# Pairing a minibinder with an exposed strand of a cupin protein

An exposed β-strand offers a partner backbone hydrogen bonds, but water offers those too. A binder must also cover the strand's greasy side chains and accommodate the charges around them. That is the problem on this target, a cupin type-2 domain-containing protein from Actinomycetota.

Target sequence: MTASTECTVFKYTQKETGRRKAAHVLCRSDIVFAAVQVVRSGGETNLHSHGKLDGFWFVLRGAARFYTTDDEVLAELSAEEGILIPRGYPYWFESVGSEVLELLQVEASVTQYDTVRGFGEDRTDYTPRTTRDSDVMVLKDEA

Starting 90-residue minibinder: LLTYIIKVNLKGKSDKEIEFIIEDVKEWIEELEAEGTPDSRLQAKGLKVVLDVLIRYLQGEEPPDYGPGVTVTANSDEIVVKVREVRYYR

Here is the predicted structure of the unmutated complex.
């Protein structure tokens, strides 16, 4: 895959969706993905890991609690705080407190993969998915 | 040939919750079309079918035949859409 040769100017515009979790894509390249995730109570992610990307989360608004396996707490973050999640590290998070959680998500791929949802990361789900796709699942049919 | 299965959970959903799903699916389609790969285009095609089925569900209408490569199973609890690549003659 070829690296981008042009700059991309983007703007985060918050859209009211009423969803427990929604993603607002900001930009992407062959190795970078960025979005803002808006998360309410009940919009927590499943426990998962990414085998071929590192990512970080940065709180824009509200508060989040990040967990790893067995619901062990990794961090409790509020605005202007963040966490880097290295490849292969299992995690999940939820919105805490009374304000809606807005998280900047940035992912950097080790390799350039084509996938359904962006980079070709090696994703492992340890629990069923509950995220953006909590009610809509897109599955590649391998049979 | 590429094939995707899309499952939508409707169980216990209000019409307002389904409207929110519709808006999320619209945004998802835009992201997939911007990506522009064969995989993302087929997924977008499938999500467009889901979108039409959900809109018809809210209106009390049955889904139509979506043509070759598209299979739809829908009831009050779920929608299952299977989409596969189809070769076109021009």
């Amino acid at each position: 895959m070829t690296a981008s040769t042009e700059c991309t100017v983007f703007k985060y515009t918050q859209k009211e969706t009423g969803r427990r979790k929604a993603a607002h894509v900001l930009c992407r390249s062959d190795i970078v993905f960025a979005a803002v995730q808006v998360v309410r109570s009940g919009g927590e992610t499943n426990l998962h890991s990414h085998g071929k990307l590192d990512g970080f989360w940065f709180v824009l608004r509200g508060a989040a609690r990040f967990y790893t396996t067995d619901d062990e707490v990794l961090a409790e973050l509020s605005a202007e705080e963040g966490i880097l999640i290295p490849r292969g590290y299992p995690y999940w998070f939820e919105s805490v407190g009374s304000e809606v959680l807005e998280l900047l998500q940035v992912e950097a791929s080790v390799t350039q993969y084509d996938t359904v949802r962006g980079f070709g990361e090696d994703r492992t789900d340890y629990t069923p998915r509950t995220t953006r796709d909590s009610d809509v699942m897109v599955l590649k049919d391998e049979a | 040939l590429l094939t995707y299965i899309i499952k939508v959970n409707l169980k216990g959903k209000s019409d307002k919750e389904i409207e929110f799903i519709i808006e999320d699916v619209k945004e998802w389609i835009e992201e997939l079309e911007a990506e522009g790969t064969p995989d993302s285009r087929l997924q977008a095609k499938g999500l467009k079918v889901v979108l039409d089925v959900l809109i018809r569900y809210l209106q009390g209408e049955e889904p139509p035949d979506y043509g070759p490569g598209v299979t739809v199973t829908a009831n009050s609890d779920e929608i299952v859409v299977k989409v596969r690549e189809v070769r076109y003659y021009r």

The binder's first strand pairs with the target's Asp135 to Asp141, while side chains from that strand and two helices cover the target's Val136 and Val138. Each step makes substitutions in the binder and compares the result with the current lead, the best design so far. All structures and binding effects here are model predictions, not experimental findings.

## The strand pairing and its flanking helices

Can N9E/W28F be regarded as beneficial for engaging the target? Prediction: no, it is detrimental. No reliable pose emerges. The binder's Asn9 pairs with the target's Asp135, and Trp28 covers both target valines. A glutamate beside that aspartate may be repelled, though neither substitution is tested alone.

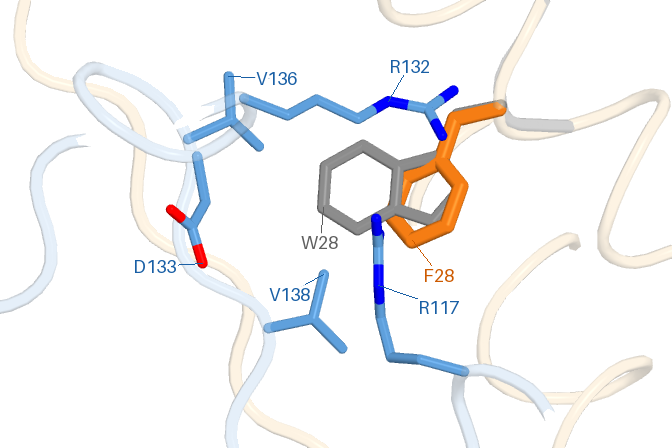
W28F overlaid on the earlier pose near Val136 and Val138, with the old side chain gray, the new one orange and target residues blue. These views use one predicted model apiece and draw its polar contacts as dashes; a bond that most other predictions lack is treated as absent in the text.

Does E35M/Q43W strengthen or weaken the complex? Prediction: it weakens it. The binder's Glu35 only grazes the target, but Gln43 rests on the target's Val138, where an indole may be too bulky. The variant has no dependable pose in which to check this.

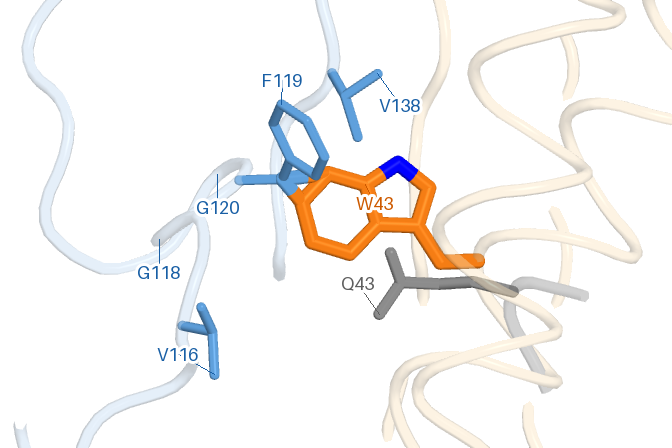
Q43W with the target's Val116, Phe119 and Val138.

How does P38F/S40A rate for affinity: positive, negative or null? Prediction: positive, most likely, and it becomes the current lead. Neither position touches the target consistently, before or after. The pose shifts, and the binder's first two residues engage the target's C-terminal tail while some strand packing is lost. Alanine favors helices, so the benefit may be indirect.

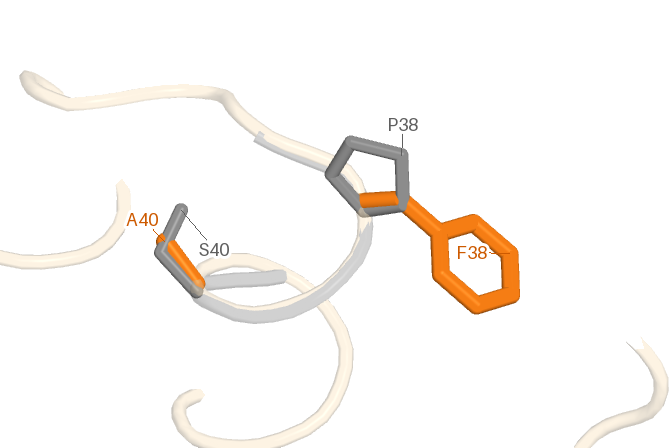
P38F/S40A, with the old binder overlaid on the new pose and no target residue close enough to draw.

Is F20E/R56K beneficial for binding? Prediction: no, it is detrimental. Neither position holds a lasting contact in either design. The pose moves, bringing the binder's Trp28 and Gln43 against the target's Arg129, but these added contacts do not explain the decline.

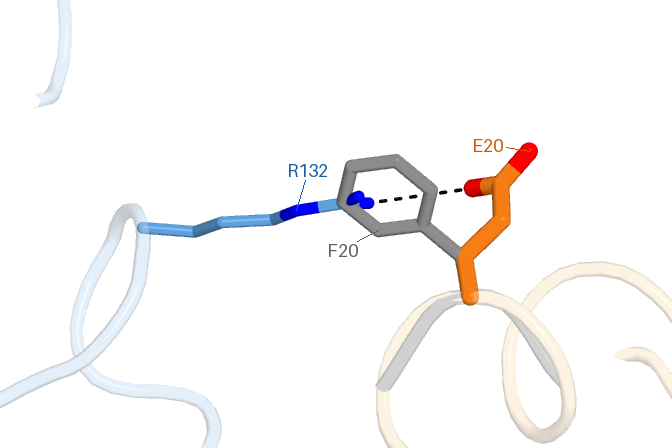
F20E near the target's Arg132, with the old binder overlaid on the new pose.

## The first helix and the following loop

Does I21K/W28F/T37K tighten or loosen the complex? Prediction: it tightens it, and all three substitutions pass into the current lead. Where the binder's Ile21 made only glancing contact, Lys21 forms salt bridges with the target's Asp133 and Asp135. Lys37 reaches the target's Glu107 and Glu121, unlike the threonine before it. In a shifted pose, Phe28 keeps the target's Val138 and trades Arg132 and Val136 for Arg129 and Thr130. Charge matching plausibly helps, but the credit belongs to the set.

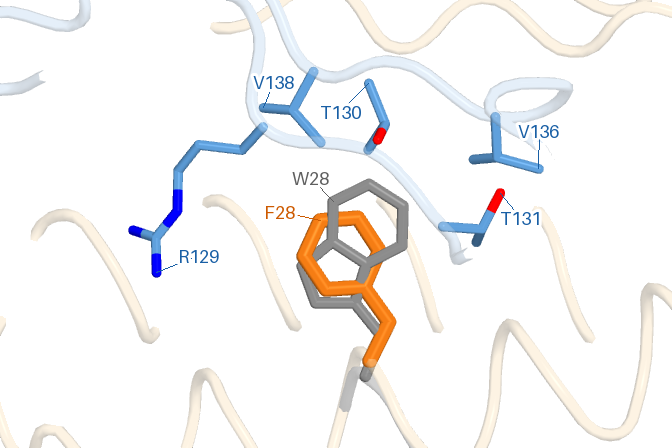
W28F with the target's Arg129, Thr130, Val136 and Val138, the old binder overlaid on the new pose.

Is E27Y/F28W positive, negative or null for affinity? Prediction: strongly negative, most likely. The binder's Tyr27 lies against the target's Arg19, which glutamate only brushed, and Trp28 adds the target's Thr131 and Val136. The binder's Asp24, however, loses Thr131. The larger ring may crowd this spot, so more contact need not mean a better fit.

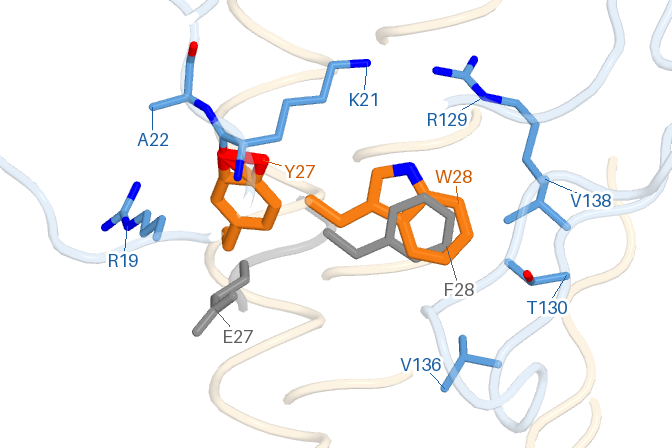
E27Y/F28W with the target's Arg19, Arg129, Val136 and Val138.

Can E27D/K37L/L47N be considered an aid to binding? Prediction: no, it is highly detrimental. The model cannot place the binder with confidence. Leucine cannot keep Lys37's salt bridge to the target's Glu107, and asparagine puts a polar group where Leu47 covered the target's Val138. Either could matter, whereas the binder's Glu27 had little contact to lose.

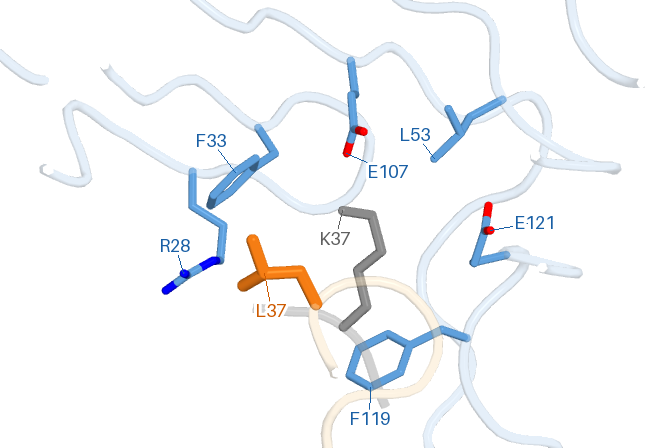
K37L overlaid on the earlier pose, with the target's Phe33, Glu107 and Glu121.

## The first strand and its surroundings

Does Y4Q/E30D strengthen or weaken the complex? Prediction: it weakens it greatly. The binder's Asp30 preserves the salt bridge to the target's Arg19, so suspicion falls on position 4. Tyr4 lay across the target's Val138 and Lys140, while glutamine hardly reaches the strand. The backbone hydrogen bond from the binder's Thr3 to the target's Asp141 also disappears.

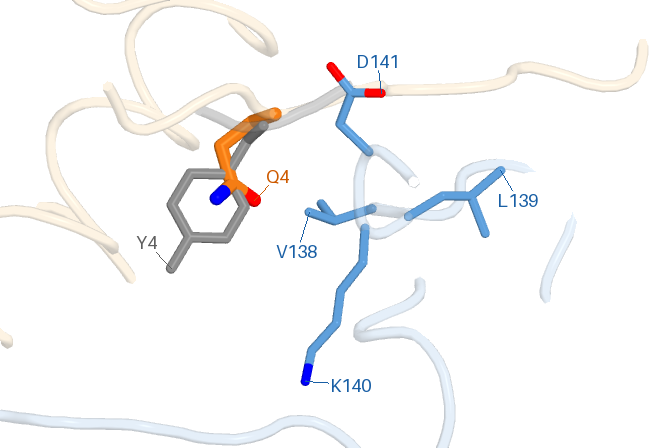
Y4Q with the target's Val138, Leu139 and Lys140.

How should I6G/R41Y be rated for affinity? Prediction: very negative, most likely. No trustworthy pose remains. The binder's Arg41 had no regular contact, but Ile6 pressed on the target's Val138. Glycine removes that side chain and makes a strand floppier, which probably harms the pairing.

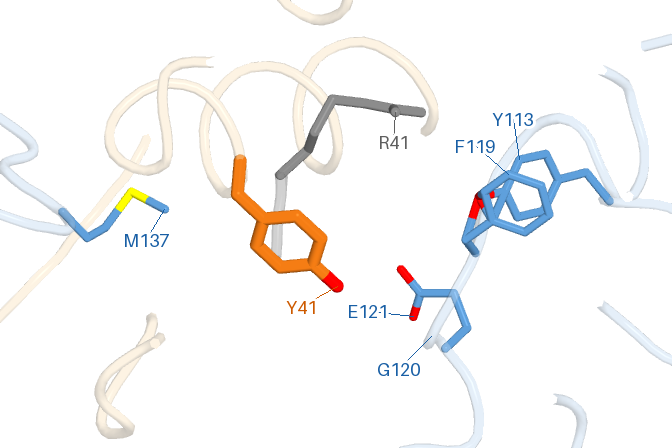
R41Y with the target's Tyr113, Phe119 and Glu121.

## Around binder positions 28 and 38

Is F28W/F38P/D39E beneficial for engagement? Prediction: no, it is sharply detrimental. Pro38 gains contact with the target's Tyr113, Gly118 and Phe119, and Glu39 no longer sits close to the like charge of the target's Glu121. Yet Trp28 again spreads onto the target's Thr131 as the binder's Asp24 loses it. The repetition suggests that tryptophan suits this pose poorly.

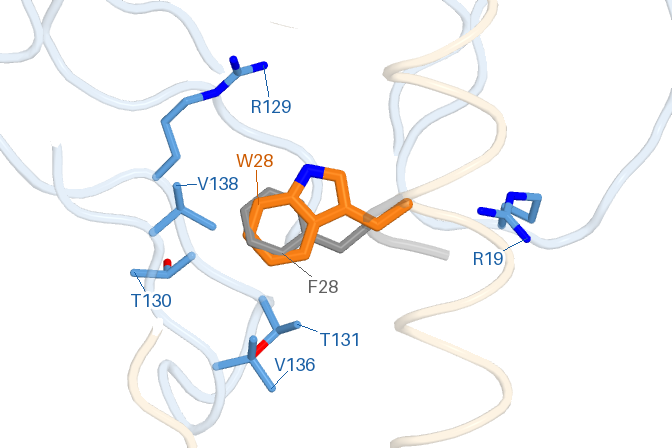
F28W with the target's Arg129, Thr130, Thr131 and Val138.

Does N9S/F38E make the complex stronger or weaker? Prediction: much weaker, with no convincing pose. In the current lead, the binder's Asn9 holds the target's Asp135 through both backbone and side chain, and serine may be too short to do both. Phe38 has no stable contact, so any cost of replacing it is harder to explain.

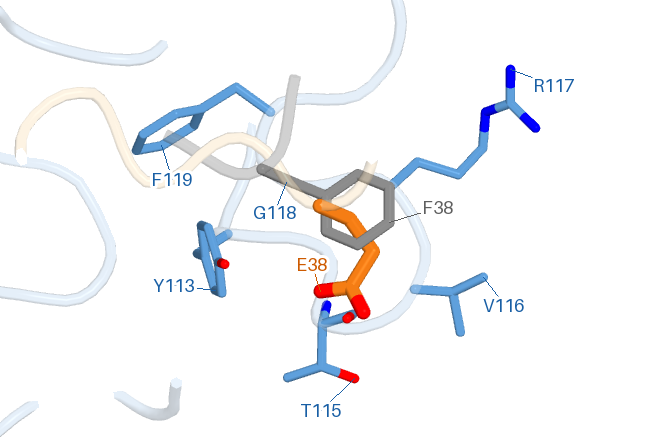
F38E with the target's Tyr113, Val116 and Arg117.

Would F28L/F38I rate as positive, negative or null? Prediction: negative for affinity, most likely. Ile38 picks up the target's Gly118 and Gly120, but Leu28 only skims the surface that phenylalanine covered, and the binder's Tyr4 slips from the target's Val138 to Leu139. Leucine appears to underfill the space.

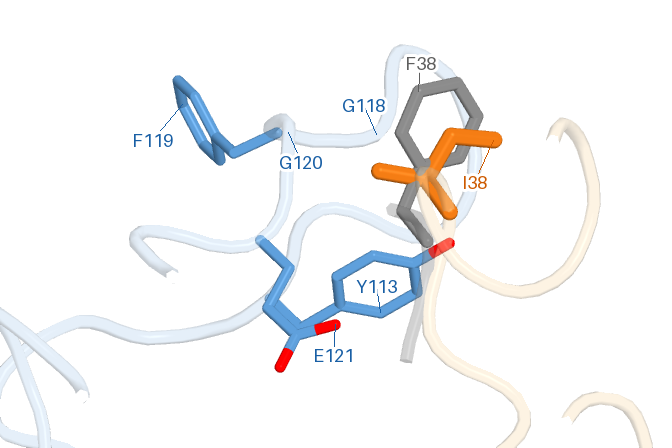
F38I with the target's Gly118, Phe119 and Gly120.

## Facing the target's Asp133 and Asp135

Can I6L/K21M be regarded as beneficial? Prediction: no, it is inconsequential, and the current lead stays. Leu6 still meets the target's Val138, although the binder's Leu47 loses it. Met21 gives up the salt bridges but stays against the target's Asp135. Unless the substitutions offset each other, a long side chain may matter more here than its charge.

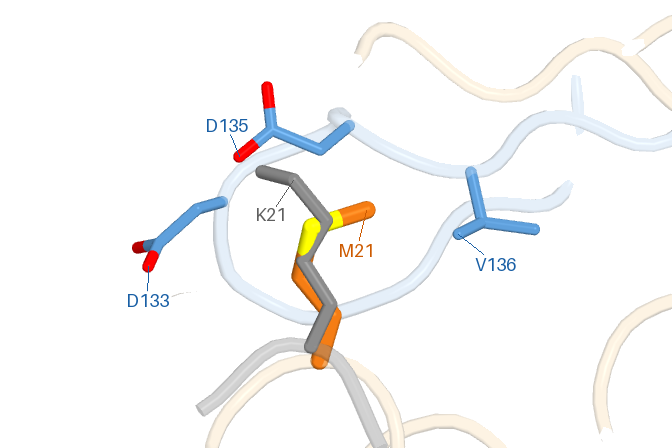
K21M with the target's Asp133, Asp135 and Val136.

Does K21G/E31D reinforce or weaken the complex? Prediction: it weakens it severely. Asp31 swaps contact with the target's Lys21 for a salt bridge to Arg19. The binder's Gly21 loses touch with both aspartates, and Asn9 loses its side-chain hydrogen bond to the target's Asp135. Unlike methionine, glycine leaves a gap, and it may also loosen the helix.

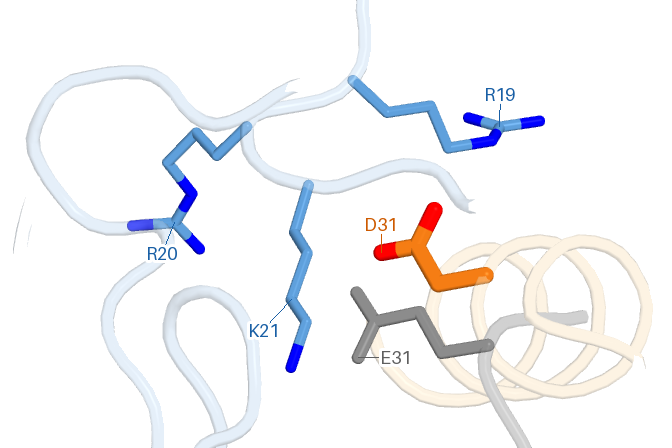
E31D with the target's Arg19, Arg20 and Lys21.

## Across the strand and the first helix

What rating does Y4M/L47V earn for affinity? Prediction: strongly negative, most likely, and the pose becomes uncertain. Both original side chains touched the target's Val138. The replacements are hydrophobic but smaller, suggesting that shape matters as well as greasiness.

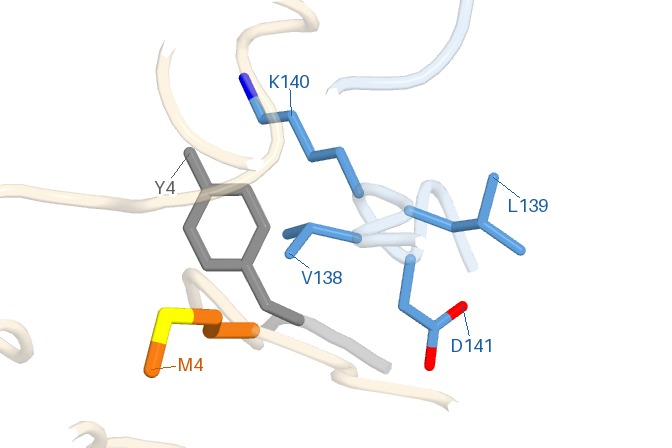
Y4M overlaid on the earlier pose, with the target's Val138 and Lys140.

Does K13R/F28Q/E30Q benefit engagement of the target? Prediction: no, it is very detrimental. The model settles on no clear pose. Arginine could in principle keep Lys13's salt bridge to the target's Asp135, but the glutamines remove the ring over the target's Val138 and the charge facing its Arg19. Their separate costs are unknown.

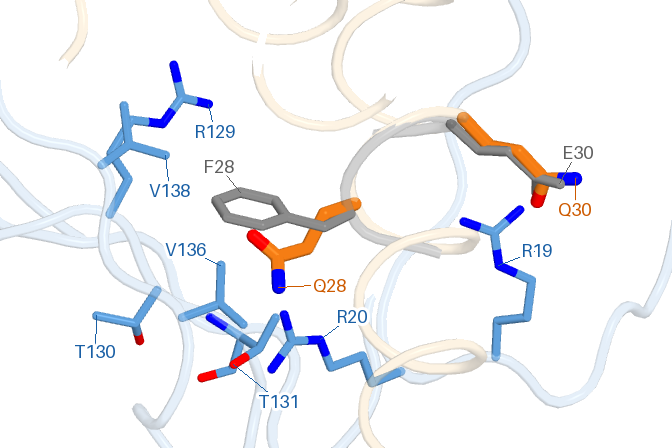
F28Q/E30Q overlaid on the earlier pose, with the target's Arg19, Arg129 and Val138.

Is the complex strengthened or weakened by Y4W/L32W? Prediction: greatly weakened, without a credible pose. The binder's Tyr4 fitted against the target's Val138 and Lys140, while Leu32 just grazed Arg129. Two indoles may overfill the interface or disturb the binder's fold.

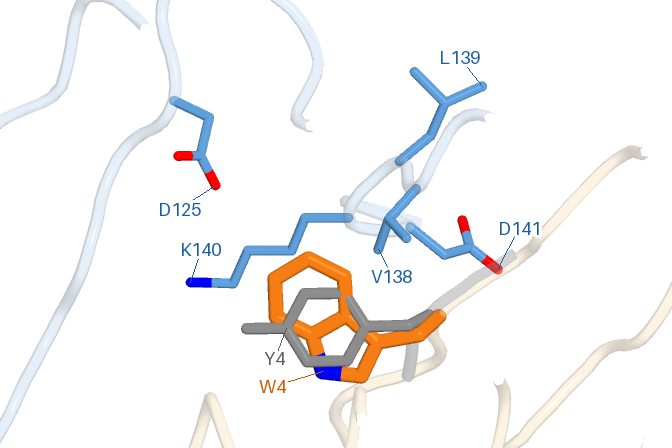
Y4W overlaid on the earlier pose, with the target's Val138, Leu139 and Lys140.

Is K7R/E30K positive, negative or null for affinity? Prediction: positive, most likely, and it becomes the current lead. Arg7 keeps the backbone pairing with the target's Met137 but no longer leans on Leu139. Lys30 exchanges the salt bridge to the target's Arg19 for packing and a hydrogen bond through its backbone. The binder's Glu31, Ala34 and Gly36 gain the target's Arg20, Ala23 and Arg28, respectively. The helix seems to seat more fully, though neither substitution can be singled out.

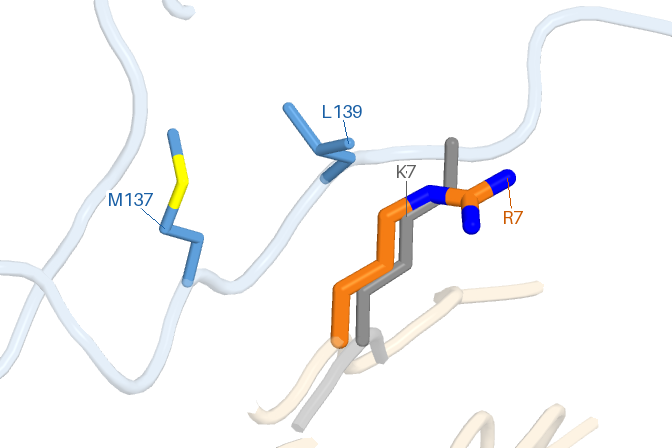
K7R with the target's Met137 and Leu139.

## What this target wants

The best design overall carries K7R/I21K/W28F/E30K/T37K/P38F/S40A. It is predicted to bind far better than the start, with a confidently modelled interface.

Final sequence: LLTYIIRVNLKGKSDKEIEFKIEDVKEFIKELEAEGKFDARLQAKGLKVVLDVLIRYLQGEEPPDYGPGVTVTANSDEIVVKVREVRYYR

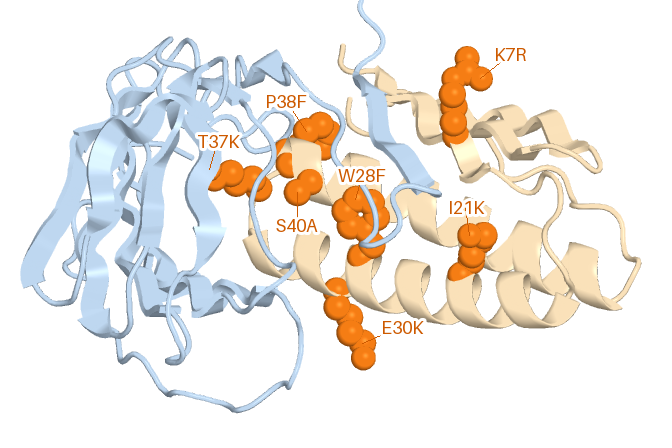
The final complex, with the target pale blue, the binder pale orange and side chains that differ from the start as orange spheres.

The predictions favor a binder strand paired through positions 3, 5, 7 and 9, with well-fitted side chains around the target's Val138: tyrosine at 4, isoleucine or leucine at 6, phenylalanine at 28 and glutamine at 43. Near the target's Asp135, they favor Asn9, Lys13 and a long side chain at 21, either lysine or methionine.

At the rim, the favored design sets Lys37 against the target's Glu107, Lys30 along Arg19, Glu31 by Arg20, and Phe38 on Val116 and Arg117.

The predictions argue against glycine at 6 or 21, smaller or polar replacements around Val138, and extra tryptophan bulk. Because the substitutions always come in groups, these preferences remain inferences.